Side-chain swaps in a minibinder for a DUF218 domain-containing protein

The starting design was a three-helix minibinder of 71 residues, with its first and third helices lying against a largely hydrophobic, helical surface of a DUF218 domain-containing protein from Cyanophyceae. All structures and outcomes here were computed, and none was measured in an assay.

Target sequence: MTALSGLIGSGCMIFGLPCLPPIIASPSTREPQAILVLGGSPSREKFAAQFALQHPQLPIFVSSGSPEEYAKYVFDRAGVDRSRIHLDYRAVDTVSNFTIMVKELQKRNITDVYVITSDFHMPRALVIGKIVLGSRGIEMYPVTIPSSIKSESPTKSLRDGLRSVFWLVTGS

Starting binder: QRDSLTKAEREQMKKDMAKVLDIMVANPGSGKKHNAAGDEQEKKLEKLITNEAVALDLMLEFTPEYAKAHA

Predicted structure:
Amino acid sequence: MTALSGLIGSGCMIFGLPCLPPIIASPSTREPQAILVLGGSPSREKFAAQFALQHPQLPIFVSSGSPEEYAKYVFDRAGVDRSRIHLDYRAVDTVSNFTIMVKELQKRNITDVYVITSDFHMPRALVIGKIVLGSRGIEMYPVTIPSSIKSESPTKSLRDGLRSVFWLVTGS
Amino acid sequence: QRDSLTKAEREQMKKDMAKVLDIMVANPGSGKKHNAAGDEQEKKLEKLITNEAVALDLMLEFTPEYAKAHA
């Protein structure tokens, strides 16, 4: 449960020394607890595999990515432990990527998640993710894959944003 | 392209967005269907949103207000 994270470190308190640990407020003490890859192109799994090697303890969720055999090959070739990989193929659009995966994240008590997608798609993913994940207390940490592809229209972000709010108030 | 909205513009856009959602909720297309009234209102909103940062900021302000009103 909450360890009352505002308390002074127990080591100093236990010894009763006047040397309280310096209370230097970090900008953030929260660490992402998982990696969520939004499906699309095979290059996203390749990027995610390299990113995952830099975060070796995090489970990796891939929503509607490459066919299972290819995704497994990409992660295996990179040396990412198969036990970390969770492939899901239920989502059919960006909104459902989030509305489906938010439930998987909640089951694991995940409150902070990296979200990986391409730069042209990230603005729309941010709108949806901030609404869907945010409504469940999950903070999104965007990780953008550079590309040469033209950015999506803001009208798609508005449309999917309204669809996300519809989901929030109706459950659908 | 514009990088901000006036306060009056933001308030009007939130009213228009609420109208779109009210139509969607009243017509059980599960948010995947739309009707002529909802389409017309959505088109008006689309003309005003030309910047992704403005869209994100507006949606984040609107979402809790709309959800609270429909709790």

Below, residues numbered up to 71 are the binder's, and higher numbers are the target's. From helix 1, Met17, Val20 and Leu21 gathered around Leu162, while Leu21, Met24 and Val25 covered Phe166. Helix 3 ran from Glu52, hydrogen-bonded to Ser157, past Leu56 and Met59 on Val127, to Thr63 and Tyr66 on Val165. Helix 2 offered little beyond Glu46 against Thr155. Each variant was built on the best design so far, the reference, and compared with it.

Once E42T+E46R was introduced, the predicted interaction with the target weakened sharply. Glu42 had grazed Arg159 and Glu46 had rested on Thr155, but neither replacement held a contact. The binder shifted, and Leu60 left Lys130. Removing two acids and adding a base near a target arginine may have been electrostatically unfavorable.

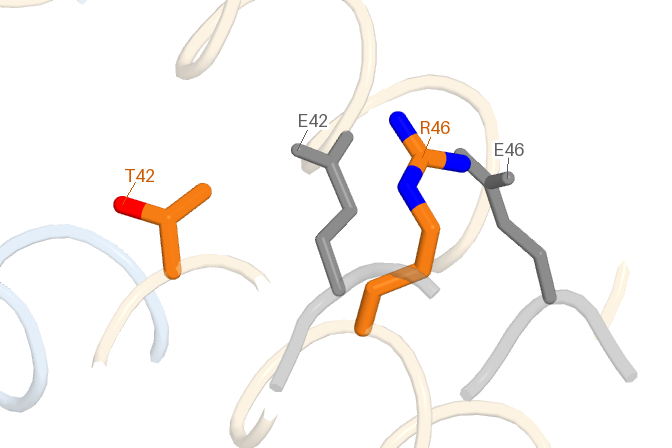
E46R and E42T are shown with the old binder laid onto the new pose, old side chains gray and new ones orange; target residues, blue in other close-ups, are too distant to be drawn. The close-ups each come from a single predicted structure, whose polar contacts are dashed; only those that persist from model to model count as bonds in the text.

Following T50V+L56M, modelled binding was essentially unaltered. Val50, in a loop, brushed Pro154 just as threonine had. Met56 kept the leucine's contact with Val127 and also reached Leu126 and Lys130, but the wider reach brought the pair no net benefit, and it was not kept.

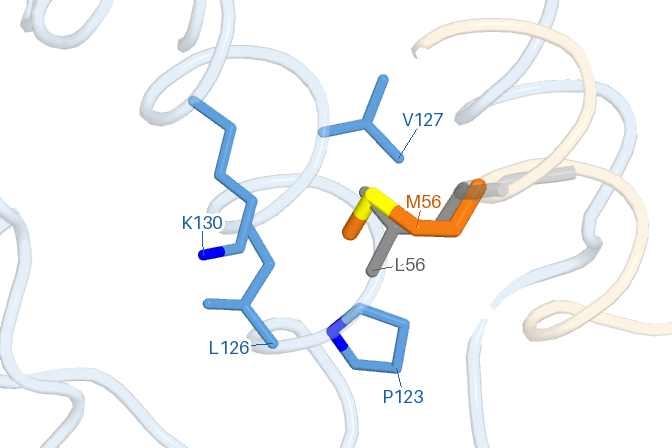
L56M is shown with target Pro123, Leu126, Val127 and Lys130.

Once M24Y+E42H was made, the computed interaction was severely undermined. The binder could no longer be placed reliably, so the new contacts are unknown. A rigid tyrosine may fit poorly where flexible Met24 lay against Phe166, though the loss of the acid near Arg159 could also be responsible.

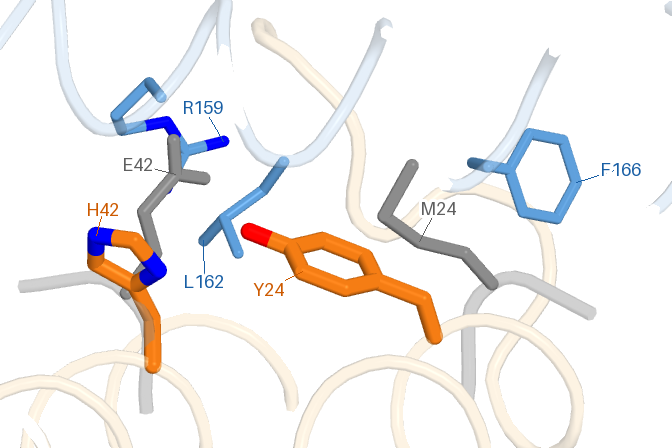
E42H and M24Y are shown with target Arg159, Leu162 and Phe166.

With K32T+E46K introduced, the predicted interaction weakened greatly. Position 32 had no lasting contact before or after, and Lys46 only skimmed Thr155. The binder moved, bringing Leu45 and Leu48 onto Leu158 while Glu52 lost Pro123 and its hydrogen bond to Ser157, and Met59 lost Val127. Both variants with a base at 46 had thus shifted, which suggests that positive charge is unwelcome there, although neither tested it alone.

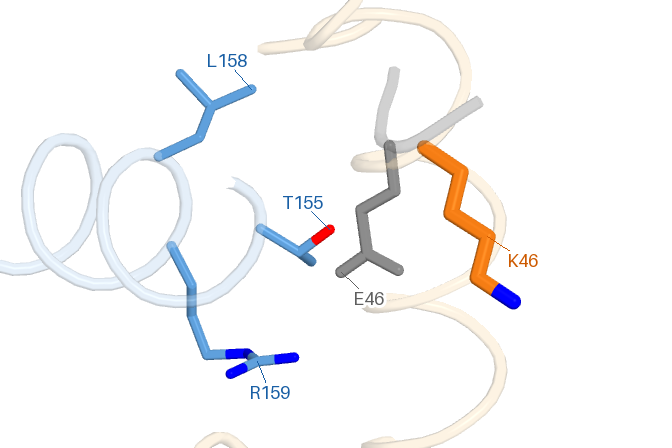
E46K is shown with target Thr155, Leu158 and Arg159.

Following V20N+K32Y, expected binding was much reduced. The binder sat in a different pose, with Asn20 hydrogen-bonded to the backbone of Leu168 and Val169, and the formerly free position 32 against Trp167. Val20 had helped cover Leu162, and a polar amide probably suits that greasy spot poorly. The new contacts belonged to a poorer arrangement overall.

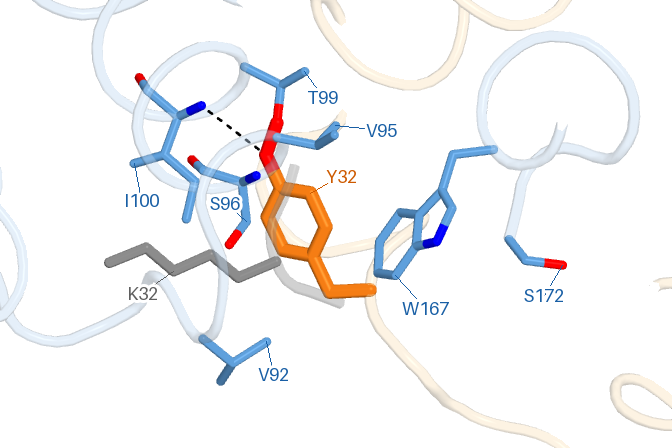
K32Y is shown with the old binder laid onto the new pose, among target residues including Val95, Thr99, Ile100 and Trp167.

Once G38L+A55L was made, the modelled interaction was strengthened, and this variant became the reference. Neither original residue had engaged the target steadily. Leu55 now lay against Ser157 and Leu158, while Leu38 still had no stable partner. Elsewhere, Leu45 reached Leu158, Leu56 reached Lys130 and Met59 reached Ile131. Filling the space beside Leu158 is the obvious explanation, but replacing a glycine may also have steadied helix 2.

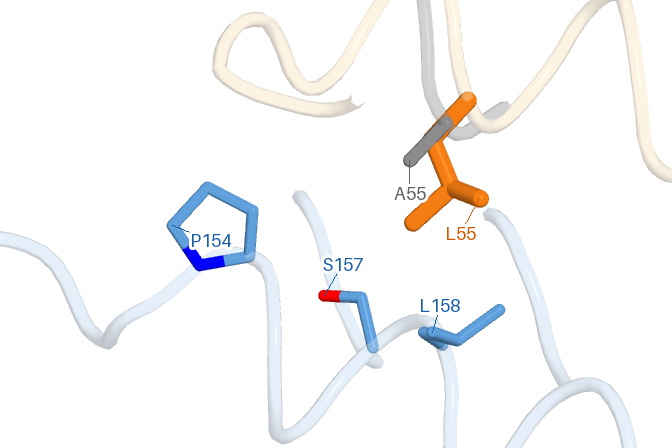
A55L is shown with target Pro154, Ser157 and Leu158.

Once E52V+F62M was introduced, the computed interaction weakened drastically, and no dependable pose emerged. Glu52 had lain against Pro123 and Pro154 while bonding to Ser157, and valine's short side chain cannot make that bond. Phe62 had only brushed Leu162 and Val165, so position 52 is the likelier culprit, though the phenylalanine could matter to the binder's own fold.

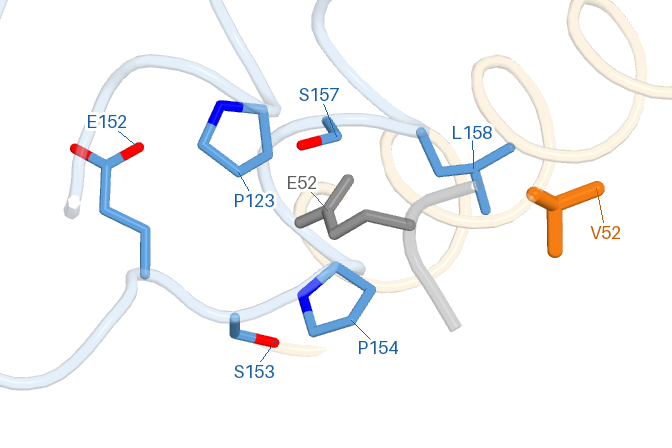
E52V is shown with the variant laid onto the earlier pose, near target Pro123, Pro154, Ser157 and Leu158.

Following E52K+L55M, predicted binding was reduced. Lys52 stayed on Pro123 and reached Ser151, but gave up Pro154 and the hydrogen bond to Ser157. Met55 kept Leu158 while also leaving Ser157, and Leu56 came off Lys130. Both swaps withdrew from the same serine, which plausibly accounts for the decline.

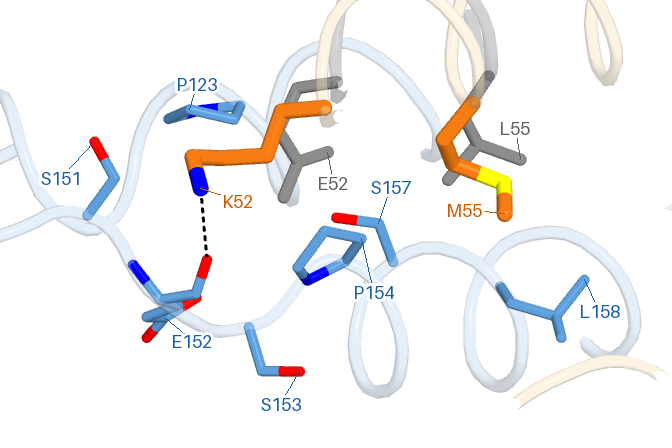
E52K and L55M are shown with target Pro123, Ser151, Pro154, Ser157 and Leu158.

With Q41F+A67M made, the modelled interaction was strengthened, and both swaps joined the two leucines in the reference. Gln41 had held no contact, whereas Phe41 settled against Leu158 and Leu162. Met67 lay properly against Leu168 and Val169, which alanine had hardly reached. Val25 also gained Val169, Pro28 met Phe166 and Asn35 hydrogen-bonded to Arg163, although Tyr66 left Val165. Both swaps apparently covered more hydrophobic surface, and the credit cannot be divided.

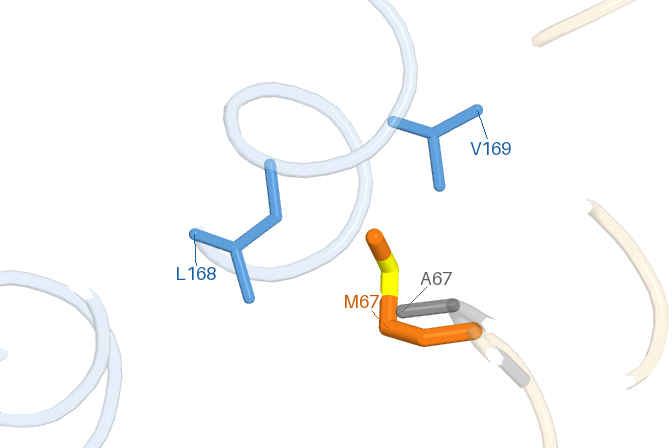
A67M is shown with target Leu168 and Val169.

Once L21M+P64K was introduced, the predicted interaction persisted much as before, and the reference stood. Met21 touched the same Leu162, Val165 and Phe166 as leucine had, and position 64 remained off the interface. A few contacts rearranged elsewhere, but methionine seemed an adequate hydrophobic substitute.

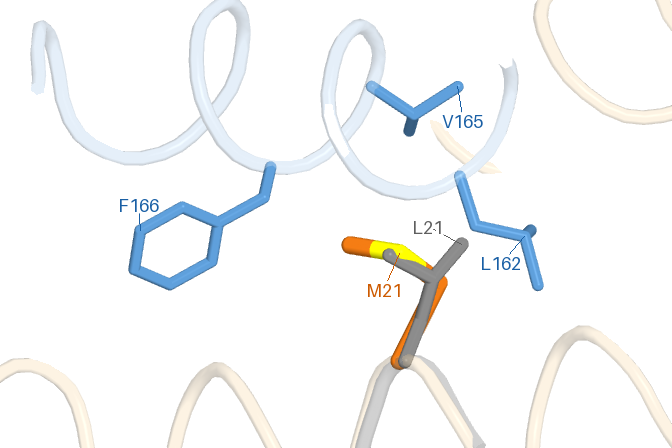
L21M is shown with target Leu162, Val165 and Phe166.

Following L21M+E65D, computed binding was reduced. Met21 again kept the leucine's partners, neither acid at 65 engaged the target, and the bond from Asn35 to Arg163 disappeared. Since L21M had just been tolerated, suspicion falls on E65D. Contacts at the swapped positions do not explain the result, though aspartate's lower helix propensity might.

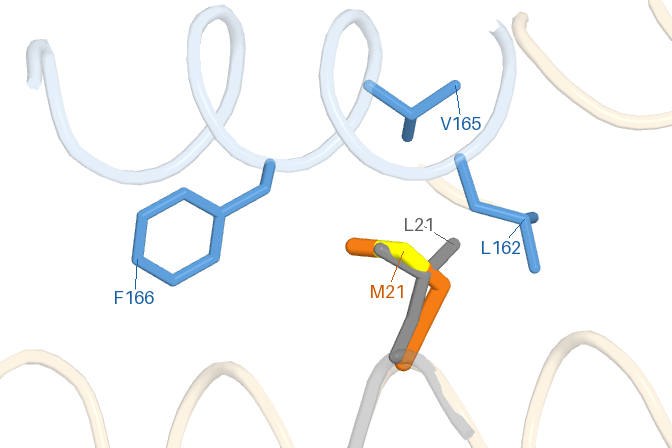
L21M in this variant is shown beside target Leu162, Val165 and Phe166.

Once L55Y+M67G was made, the expected interaction was undermined. Tyr55 kept Leu158 and traded Ser157 for Pro154. Gly67 lost Leu168 and scarcely reached Val169, and the contacts recently gained by Val25, Pro28 and Asn35 went too. Glycine removes the side chain and tends to loosen a helix, so it is a reasonable suspect, but the bulky tyrosine cannot be cleared.

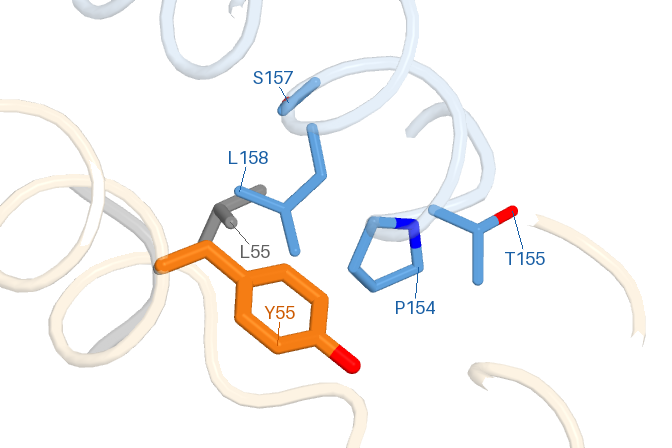
L55Y is shown with target Pro154, Thr155, Ser157 and Leu158.

With V25P+E52Q introduced, the modelled interaction weakened steeply. Gln52 preserved the glutamate's contacts, including the Ser157 bond, and added a hydrogen bond to the backbone of Glu152. Pro25, however, lost Val169 and only grazed Phe166, while Pro28 and His34 left Phe166 and Asn35 left Arg163. This points to proline distorting helix 1 and its surroundings, although a cost from neutralizing position 52 remains possible.

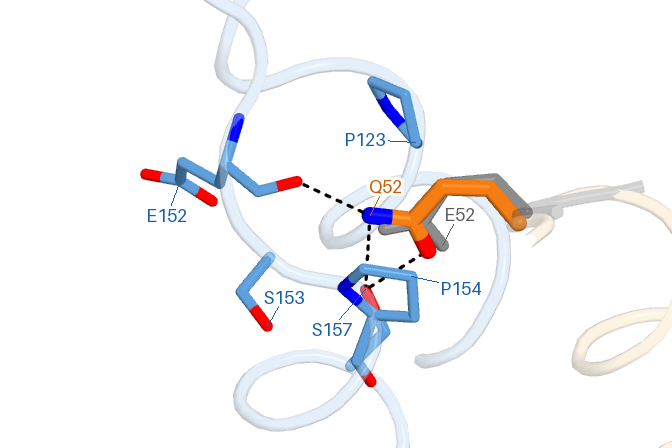
E52Q is shown with target Pro123, Glu152, Ser153, Pro154 and Ser157.

Following V20A+M59Y, predicted binding was about the same, so neither swap was kept. Ala20 nearly lost touch with Leu162. Tyr59 retained the methionine's partners, extended to Ile131, Leu158 and Val165, and hydrogen-bonded to the backbone of Leu158 and Leu162. Meanwhile, the bonds from Asn35 to Arg163 and from Glu42 to Thr155 were lost. The gains and losses may simply have cancelled.

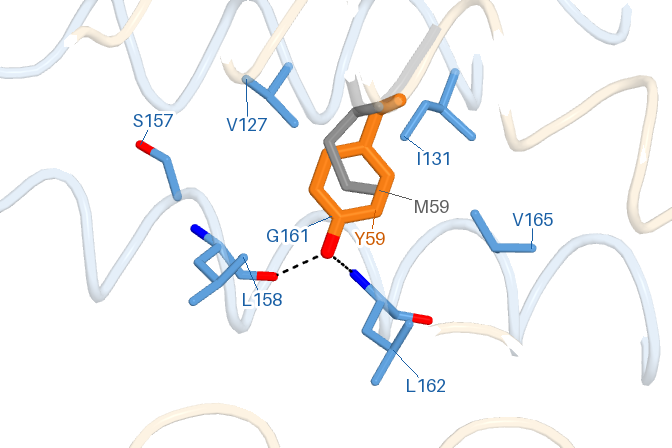
M59Y is shown with target Val127, Ile131, Leu158, Gly161, Leu162 and Val165.

Once L55I+M67I was made, the computed interaction was preserved roughly as in the reference, which stayed in place. Ile55 held Ser157 and Leu158 and added Pro154, while Ile67 kept Leu168 but not Val169. Both sites appeared to accept another aliphatic side chain of similar size.

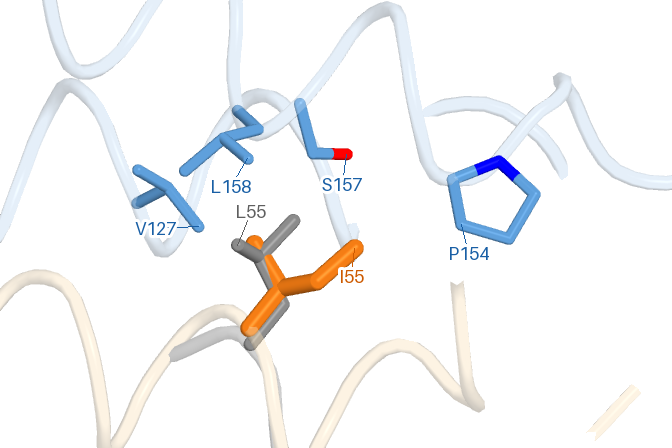
L55I is shown with target Val127, Pro154, Ser157 and Leu158.

The best design overall carried G38L+Q41F+A55L+A67M. It was predicted to bind far better than the start, with a confidently modelled interface.

Final binder: QRDSLTKAEREQMKKDMAKVLDIMVANPGSGKKHNAALDEFEKKLEKLITNEAVLLDLMLEFTPEYMKAHA

Helix 2 now took a real part in the interface. Leu38, without a steady contact when first introduced, lay against Arg159, Leu162 and Arg163, and both Asp39 and Glu42 formed salt bridges with Arg159.

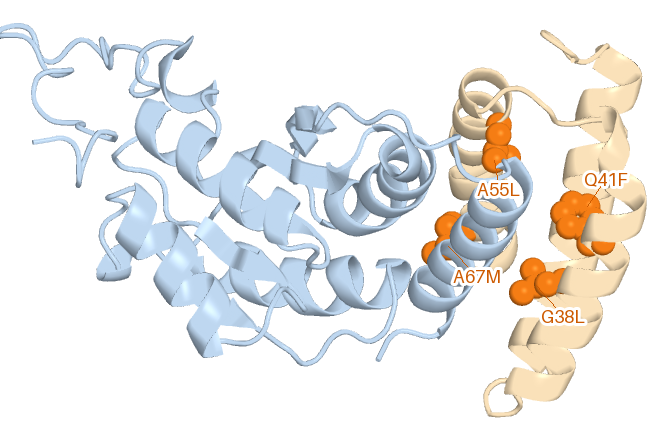
The final complex is shown with the target pale blue, the binder pale orange and the side chains that differ from the start as orange spheres.

For this target, the predictions favor broad hydrophobic cover of the helix running from Leu158 to Val169. That means nonpolar side chains at binder positions 17, 20, 21, 24 and 25 around Leu162 and Phe166, leucine at 38, phenylalanine at 41, and medium-sized aliphatic residues at 55 and 67. Leu56 and Met59 extend the cover to Val127. Around this core, the predictions favor Glu52 bonded to Ser157, Asn35 facing Arg163, and acids on helix 2 near Arg159.

Because the swaps came in pairs, the cautions are inferences. The predictions argue against a base at 46, replacing Glu42 or Glu52, a polar residue at 20, tyrosine at 24, and poor helix formers at 25, 65 or 67. Extra contacts were not enough in themselves: the favored variants put larger hydrophobic side chains at underused positions while leaving the established anchors in place.